Target, the ribosomal subunit interface protein from Bacteroidota: MKLQVQTVHFDADSKLLDFVQAKFNKLDQFYDRITSADVYLMLDKGESSKVQNKIVEIKVYVPGDSIFVRETGTTFEEATDRVLDIAKTQVKKYKEKVKAKNAPKAAELITEEEDSDIL

Starting nanobody, with residues counted straight along the chain: QVQLQESGGGLVQAGGSLRVSCAASGRTISSYIVAWFRQAPGKEREFLAAMFLSGLTDYGDSVRGRFTISRDYAKNSVDLQLDGLRPEDTAVYYCAATDRRGVTRSREDYDYWGQGTQVTVSS

This is the structural model for those sequences.
């Protein structure tokens, strides 16, 4: 997949950018129909959040949809790992939705409550 | 809990513009992923645009290049500028929000909804 990593209003060193790139390139292992992803690294402006003030967001493009994930961390590396874990889950969930559409005789008893269990 | 109130709907001639606004109360809107949807009579609710915390945006295919989502911190709102309006844009426009860490364009991923504002485009 095509993966772009951008920073918002700060300069990241190359070691951080390489870490982030390597981590998110792993998403191809979970779904081979991912076309591209955009990653944003950002600092939280609030003083009350200075401990976990690193924000990582990803938008993953798949056929017919997009998957957005965000998390925070005390470092960008921690936030990246948290985002990757959620993104893996969301990609797998999307993959299962696509399989369900391709099997119309199977009962489509997927409840809305499955999304609430992620929290 | 966040409460959402849409405003700015109305009657406009084809080719015209409107700005719809989603004001939040109870919580700061910037803490949420905020999306706009619309629903025409007899149609399914359609994803239009979303605003994420970083300022990253997402747009549905039907509104590409005509609608612009933006955030107004002073009004605690997320606004949708509707340009080049056509009669087929006639619908109730809904604001939706969530604090979930992962979402798709599906309406089921959004937990909080406004009551909607009617946009009517005359030919």
């Amino acid at each position: 997949m095509k993966l772009q990593v951008q920073t918002v209003h700060f300069d990241a060193d190359s070691k951080l950018l390489d870490f982030v790139q390597a981590k998110f390139n792993k998403l191809d292992q979970f779904y081979d129909r991912i076309t591209s992803a955009d990653v944003y690294l950002m600092l939280d402006k609030g003083e009350s959040s200075k401990v976990q003030n690193k924000i990582v967001e990803i938008k993953v493009y798949v056929p017919g949809d997009s998957i957005f994930v965000r998390e925070t961390g005390t470092t960008f590396e921690e936030a990246t790992d948290r985002v990757l874990d959620i993104a893996k889950t969301q990609v797998k969930k999307y993959k299962e939705k696509v399989k369900a559409k391709n099997a119309p005789k199977a009962a489509e008893l997927i409840t809305e409550e499955e999304d609430s269990d992620i929290l | 809990q966040v409460q959402l109130q849409e405003s700015g709907g109305g009657l406009v001639q084809a080719g015209g513009s409107l700005r719809v606004s989603c004001a939040a109360s109870g919580r700061t809107i910037s803490s949420y992923i905020v999306a706009w949807f619309r629903q025409a009579p007899g149609k399914e609710r359609e994803f239009l645009a979303a605003m994420f915390l970083s300022g990253l945006t997402d747009y549905g295919d039907s509104v590409r290049g005509r609608f612009t989502i933006s955030r107004d911190y002073a009004k605690n709102s997320v606004d949708l500028q509707l340009d080049g309006l056509r009669p087929e844009d006639t619908a109730v426009y809904y604001c939706a929000a969530t604090d979930r860490r992962g979402v798709t364009r599906s309406r089921e991923d959004y937990d909080y909804w406004g009551q909607g504002t009617q946009v009517t485009v005359s030919s």

The structures and the changes in binding described here are all computed predictions; none has been measured.

## Step 1: G to P at position 102

The mutation is G to P at position 102, in CDR3 of the starting nanobody, which is the first incumbent. Its predicted outcome is no real change in binding to the target, so the incumbent stays. G102 only grazes the target's F68, V69, I86 and Q90. P102 rests properly against I86 and Q90, but the neighbouring binder residue R101 loses its salt bridge with the target's E71 and its backbone pairing with R70, and leans on F68 instead. The new contact and the lost ones may roughly cancel.

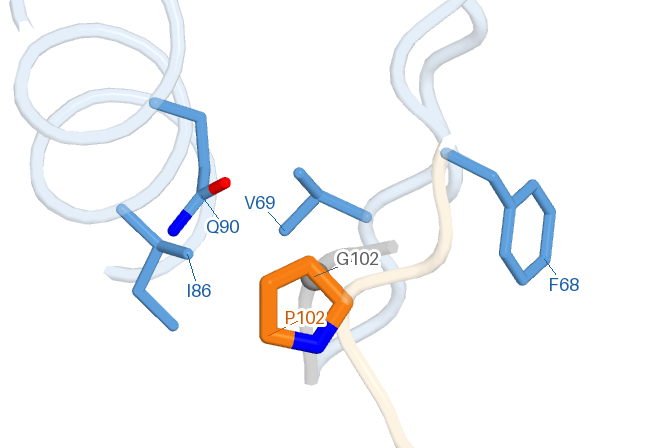
The G to P mutation at binder position 102, old side chain in gray and new one in orange, with the target's F68, V69, I86 and Q90 in blue. These views use one predicted model apiece and draw its polar contacts as dashes; only those that persist from model to model count as bonds in the text.

## Step 2: R to Y at position 101

The mutation is R to Y at position 101, in CDR3. With it, the hold of the binder on the target is predicted to loosen by a wide margin, and the incumbent stays. R101 forms a salt bridge with the target's E71, lies against E71 and I86, and pairs backbone to backbone with R70. For Y101 the model finds no dependable placement, so no new contacts can be read. A likely factor is charge: tyrosine carries none to offer E71.

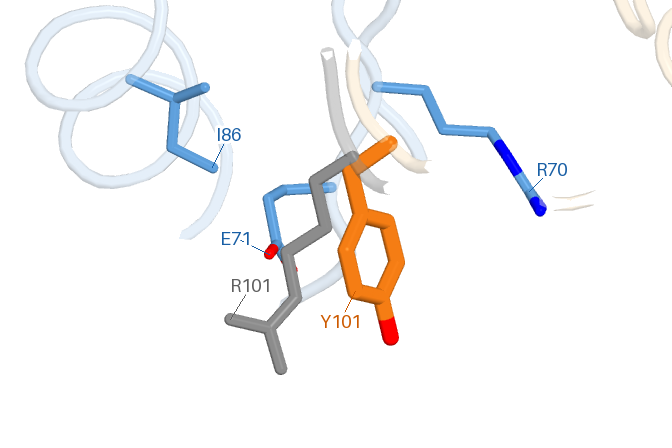
The R to Y mutation at binder position 101, beside the target's R70, E71 and I86.

## Step 3: F to L at 52, G to A at 102, R to G at 105

Three mutations come together: F to L at position 52 in CDR2, and G to A at position 102 and R to G at position 105, both in CDR3. Against the target, the triple mutant is predicted to perform worse than the incumbent, which stays. L52 keeps the contact F52 has with the target's F68 and adds E57. A102 settles on Q90, and the backbone of residue 105 still hydrogen-bonds to D65. The whole binder shifts, though, and I33 in CDR1 comes off F68 while D58 moves onto it. The trio gives no way to tell which mutation costs the most.

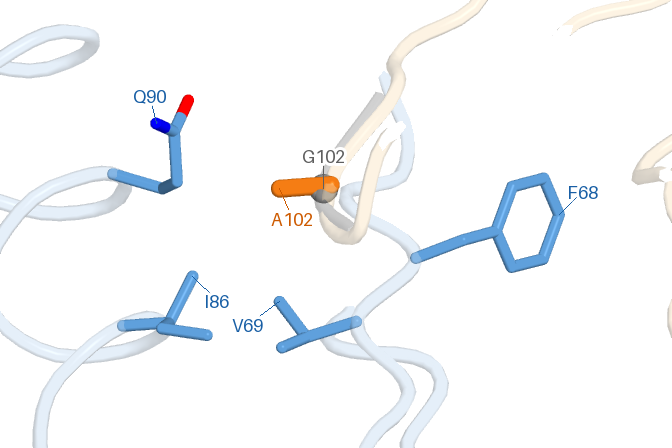
The G to A mutation at binder position 102, with the target's F68, V69, I86 and Q90.

## Step 4: L to T at 53, D to W at 58, R to Y at 101

This step combines L to T at position 53 and D to W at position 58, both in CDR2, with R to Y at position 101 in CDR3. Together they are predicted to compromise affinity for the target severely, and the incumbent stays. In the incumbent, L53 lies on the target's R70, D58 hydrogen-bonds to S66, and R101 holds E71. The variant has no trustworthy pose, so the fate of each contact is unknown. R to Y at 101 does similar damage alone in step 2, so the other two mutations cannot be judged from this result.

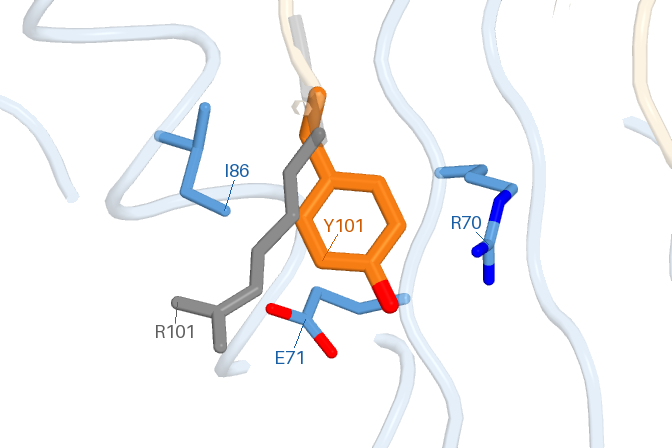
The R to Y mutation at binder position 101, laid onto the earlier design's pose, with the target's R70, E71 and I86.

## Step 5: V to M at position 103

The mutation is V to M at position 103, in CDR3. Its predicted outcome is a loss of binding to the target, and the incumbent stays. V103 pairs backbone to backbone with the target's F68 and lies against its ring, and M103 does both as well. The contacts therefore don't explain the loss. Methionine's longer, floppier side chain may simply fit less well here.

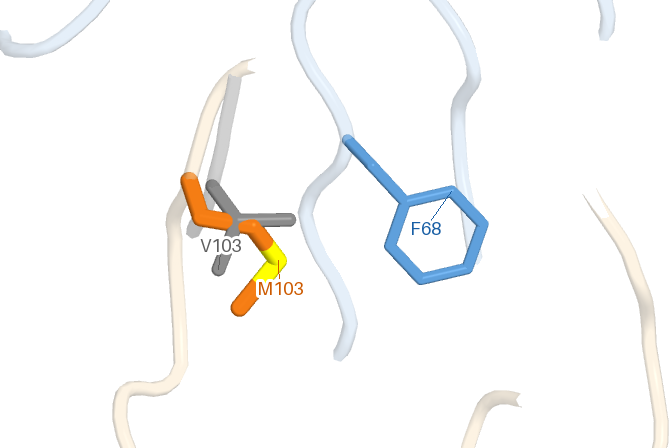
The V to M mutation at binder position 103, next to the target's F68.

## Step 6: R to E at position 101

The mutation is R to E at position 101, in CDR3. With it, the hold of the binder on the target is predicted to loosen, and the incumbent stays. E101 keeps the backbone pairing with the target's R70 and still lies against E71 and I86. What changes is the charge: a salt bridge with E71 becomes two negative groups side by side, and their repulsion probably accounts for the loss.

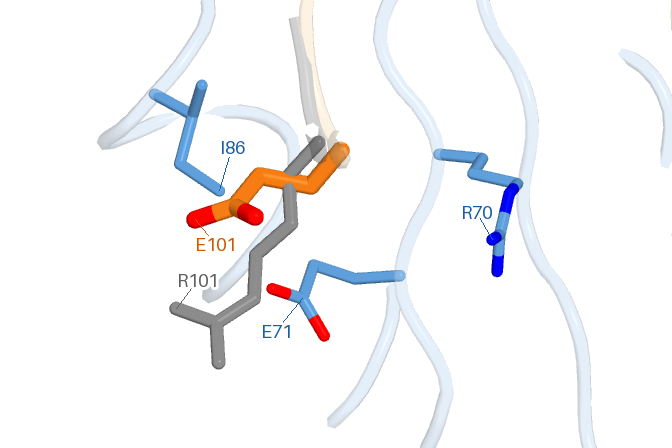
The R to E mutation at binder position 101, with the target's R70, E71 and I86.

## Step 7: R to L at position 100

The mutation is R to L at position 100, in CDR3. Against the target, the L100 form is predicted to perform worse than the incumbent, which stays. Neither R100 nor L100 keeps a lasting contact with the target in the models, so the interface offers no explanation for the loss.

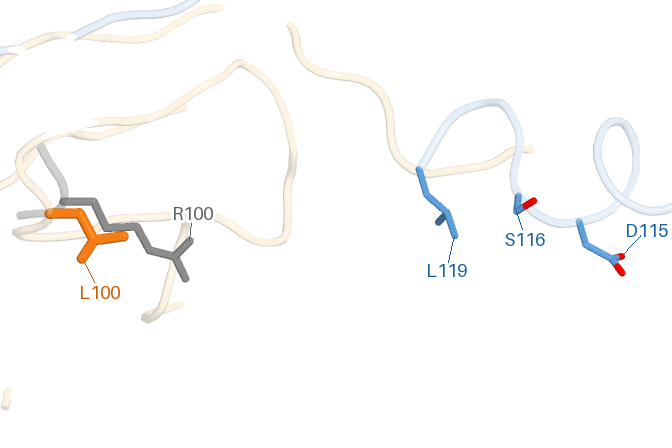
The R to L mutation at binder position 100, with the target's D115, S116 and L119.

## Step 8: R to G at position 105

The mutation is R to G at position 105, in CDR3. It is predicted to compromise affinity for the target badly, and the incumbent stays. The backbone of R105 hydrogen-bonds to the target's D65. G105 has no dependable pose here, although in the step 3 model it keeps that same bond. Glycine has no side chain to offer the acidic D65 and makes the loop more flexible, and either could contribute.

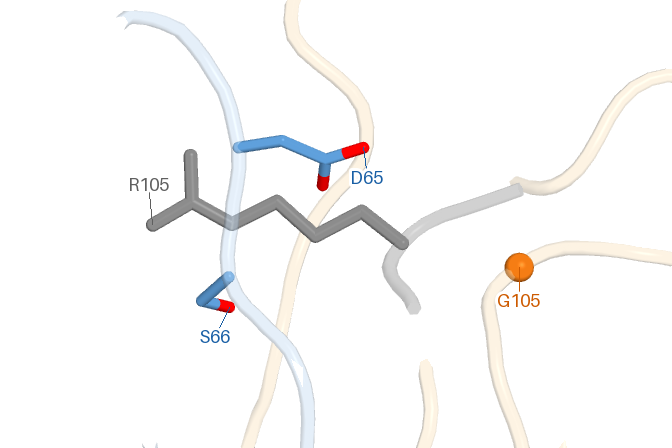
The R to G mutation at binder position 105, with the target's D65 and S66.

## Step 9: D to Q at position 58

The mutation is D to Q at position 58, in CDR2. Its predicted outcome is a large loss of binding to the target, and the incumbent stays. D58 hydrogen-bonds to the target's S66, with K59 close by. Glutamine can also hydrogen-bond, but it is longer and lacks the negative charge that suits a nearby lysine, which may be why the model finds no settled pose for it.

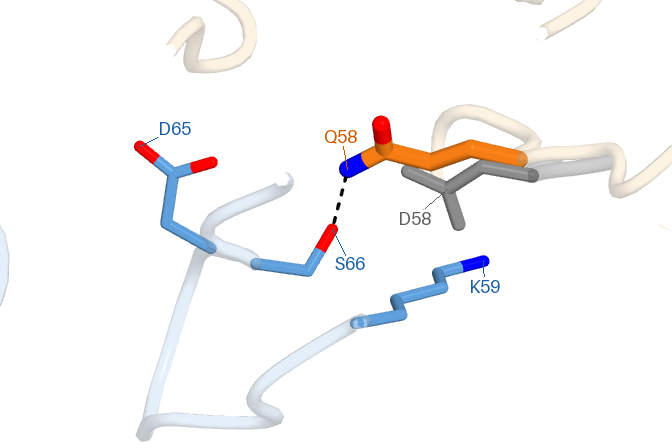
The D to Q mutation at binder position 58, with the target's K59, D65 and S66.

## Step 10: G to A at position 102

The mutation is G to A at position 102, in CDR3, this time alone. With it, the hold of the binder on the target is predicted to tighten by a wide margin, and A102 is carried forward in the new incumbent. Where G102 only grazes the target, A102 rests firmly on Q90. That is a small contact for so large a gain, so it is probably not the whole story; alanine also makes the loop less flexible than glycine does.

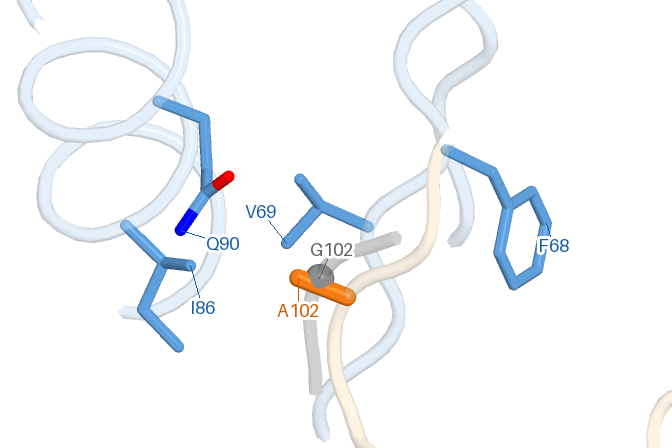
The G to A mutation at binder position 102, with the target's F68, V69, I86 and Q90.

## Step 11: L to I at 53, R to M at 101, R to G at 105

On the A102 background, this step joins L to I at position 53 in CDR2 with R to M at position 101 and R to G at position 105 in CDR3. Against the target, the triple mutant is predicted to perform far worse than the incumbent, which stays. The incumbent has L53 on the target's R70, R101 bridged to E71, and R105 against D65. No reliable pose replaces these contacts. Two positive charges facing acidic residues disappear at once, a plausible cause, but the mutations cannot be separated.

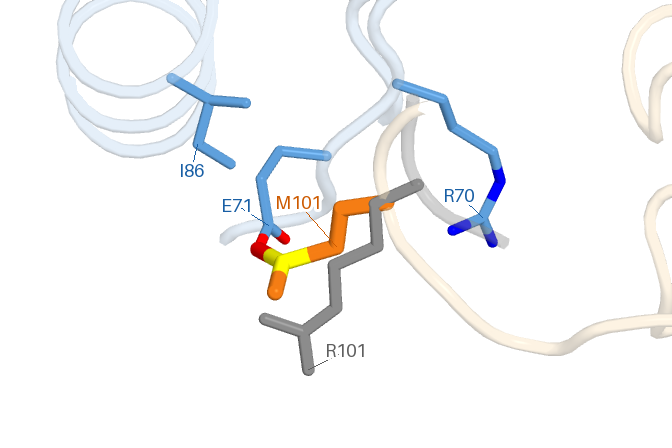
The R to M mutation at binder position 101, with the target's R70, E71 and I86.

## Step 12: F to Q at 52, S to N at 54, D to P at 58

All three mutations fall in CDR2: F to Q at position 52, S to N at position 54 and D to P at position 58. Together they are predicted to compromise affinity for the target severely, and the incumbent stays. F52 lies on the target's F68, S54 touches M42 and hydrogen-bonds to E57, and D58 forms a salt bridge with K59 and a hydrogen bond to S66. The variant has no dependable pose. Proline can supply neither of D58's polar contacts, and polar glutamine is a poor match for F68, but the shares of blame stay unknown.

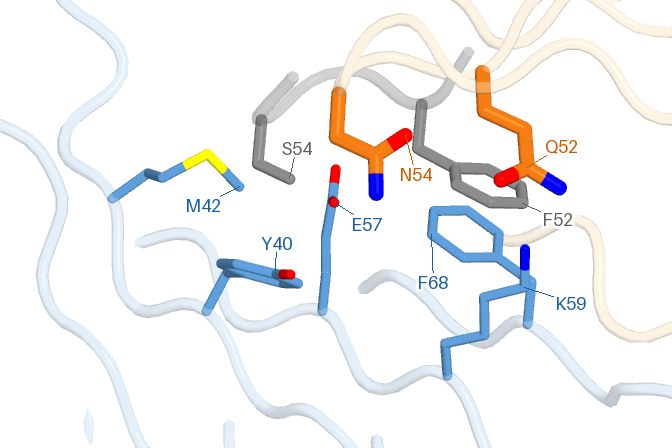
The S to N and F to Q mutations at binder positions 54 and 52, with the target's Y40, M42, E57, K59 and F68.

## Step 13: R to Y at 101, V to I at 103, T to V at 104

Three neighbours in CDR3 change: R to Y at position 101, V to I at position 103 and T to V at position 104. The predicted outcome is a gain in binding to the target, and all three are carried forward. The loop rearranges. Y101 gives up E71 and lies on the target's V69, I86 and Q90. I103 leaves F68 for D65, K93 and Y94. V104 pairs with S66 through its backbone, and R100 now pairs with R70. Y101 does badly in step 2, so its acceptance here probably depends on the altered surroundings; no single mutation can claim the gain.

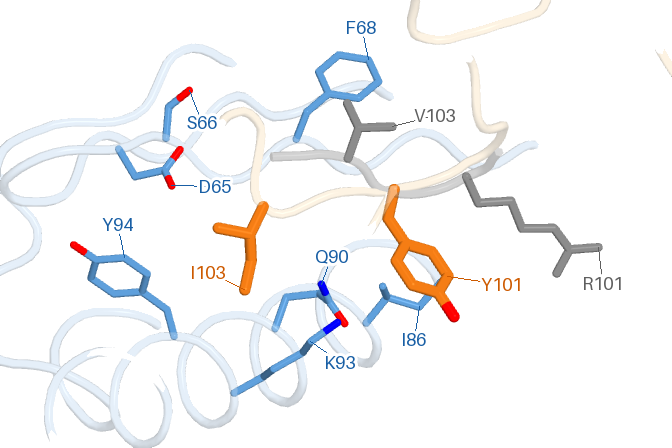
The R to Y and V to I mutations at binder positions 101 and 103, with the target's D65, S66, F68, I86, Q90, K93 and Y94.

## Step 14: D to T at position 58

The mutation is D to T at position 58, in CDR2. With it, the hold of the binder on the target is predicted to loosen, and the incumbent stays. D58 now sits only lightly against the target's K59 and S66. T58 keeps just a light touch on S66, and the neighbouring T57 loses its backbone hydrogen bond to K59. Losing the negative charge near K59 is a likely reason.

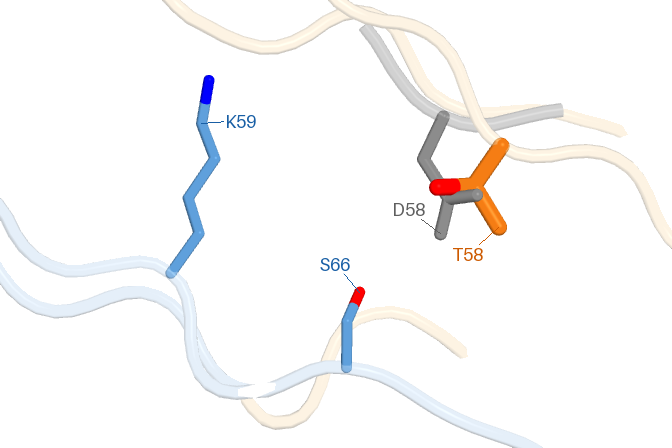
The D to T mutation at binder position 58, with the target's K59 and S66.

## Step 15: A to W at position 102

The mutation is A to W at position 102, in CDR3. Against the target, the W102 form is predicted to perform far worse than the incumbent, which stays. A102 pairs backbone to backbone with the target's F68, and W102 has no settled pose. Tryptophan's bulk is probably too much for a spot where alanine fits closely.

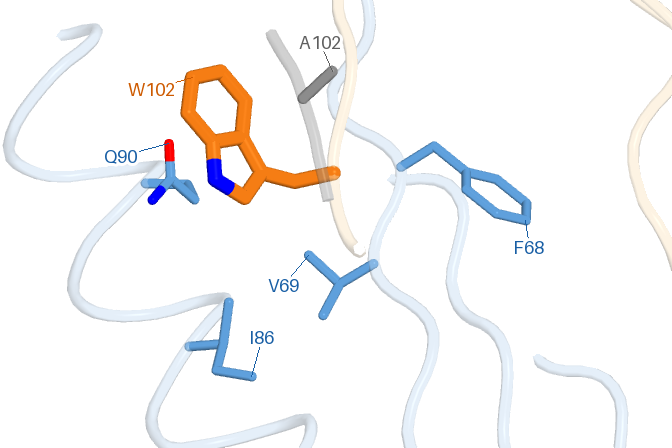
The A to W mutation at binder position 102, with the target's F68, V69, I86 and Q90.

## Step 16: F to L at position 52

The mutation is F to L at position 52, in CDR2. It is predicted to boost affinity for the target, and L52 is carried forward. F52 lies on the target's K59 and F68; L52 keeps F68 and reaches E57 and R70. Nearby, L56 gains D38 and V104 gains F68, while L53 gives up I55 and R70. The smaller leucine may let its neighbours sit closer, while staying greasy enough for F68.

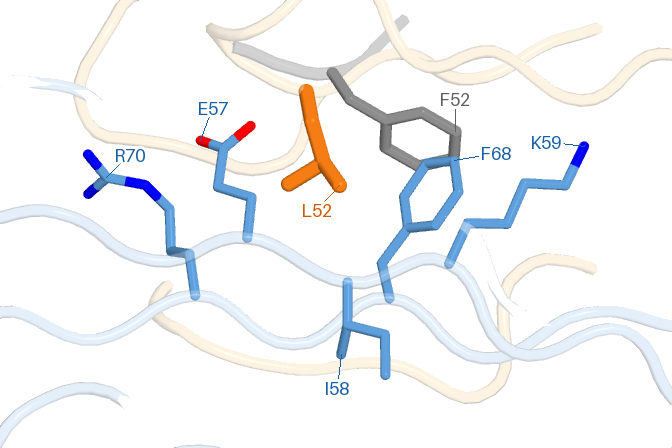
The F to L mutation at binder position 52, with the target's E57, I58, K59, F68 and R70.

## Step 17: R to S at position 105

The mutation is R to S at position 105, in CDR3. Its predicted outcome is no real change in binding to the target, and the incumbent stays. The backbone of residue 105 hydrogen-bonds to the target's D65 either way. S105 adds a side-chain hydrogen bond to D65, while V104 loses its own backbone bond there. Serine's polar group may make up for the missing positive charge.

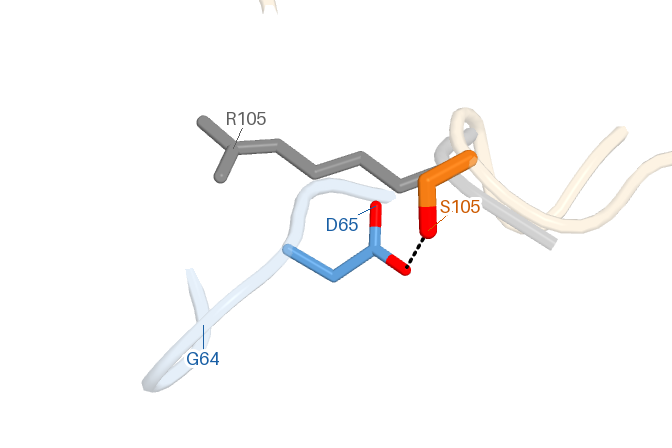
The R to S mutation at binder position 105, with the target's G64 and D65.

## Step 18: I to V at position 103

The mutation is I to V at position 103, in CDR3. With it, the predicted hold of the binder on the target is unchanged, and the incumbent stays. I103 lies on the target's K93 and Y94; V103 lies on D65 and Y94. Two polar contacts go, from S106 to K97 and from D109 to K93, at no visible cost. The two side chains are similar in shape and greasiness, which fits the even result.

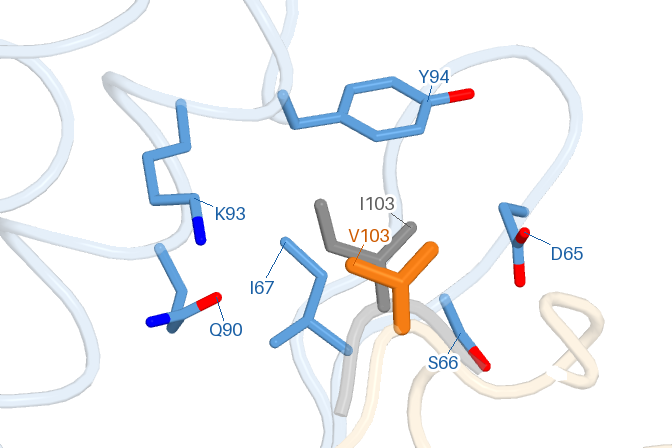
The I to V mutation at binder position 103, with the target's D65, S66, I67, Q90, K93 and Y94.

## Where the design ends up

The best design is the incumbent from step 16, with L52, Y101, A102, I103 and V104. It is predicted to bind far better than the starting nanobody.

Final nanobody: QVQLQESGGGLVQAGGSLRVSCAASGRTISSYIVAWFRQAPGKEREFLAAMLLSGLTDYGDSVRGRFTISRDYAKNSVDLQLDGLRPEDTAVYYCAATDRYAIVRSREDYDYWGQGTQVTVSS

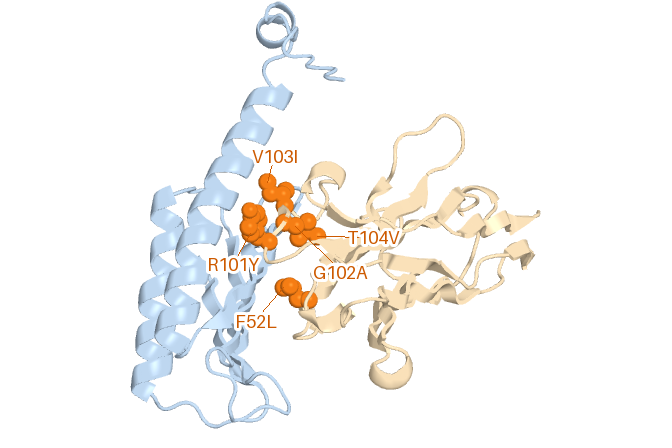
The whole final complex, target in pale blue and binder in pale orange, with the side chains that differ from the start shown as orange spheres.

## What this target wants from a binder

The predictions favor a binder that lays CDR2 and CDR3 across the target's strands, with CDR3 also reaching the helix residues I86, Q90, K93 and Y94.

In CDR2, position 52 wants a greasy side chain on F68, and leucine is favored over phenylalanine once CDR3 has changed. Position 58 wants aspartate: glutamine and threonine both lose binding alone, and tryptophan and proline appear only in failed combinations. L53, S54 and L56 also carry contacts, to M42, E57 and Y40 among others, but no mutation there is tested by itself.

In CDR3, position 102 wants something small. Alanine is strongly favored over glycine, proline only matches glycine, and tryptophan is too much. Position 101 depends on its neighbours: in the original loop arginine suits E71 and both glutamate and tyrosine lose, yet tyrosine is accepted alongside I103 and V104. In the final model R100 takes over the salt bridge with E71. Position 103 accepts isoleucine or valine, while methionine is worse in the starting design. Position 105, facing D65, accepts arginine or serine but not glycine, which loses alone and appears in two losing combinations.

The things to avoid, then, are negative charge next to E71, glycine at 105, bulk at 102 and the loss of aspartate at 58. Changes that fail singly may still be worth retrying when the loop around them changes.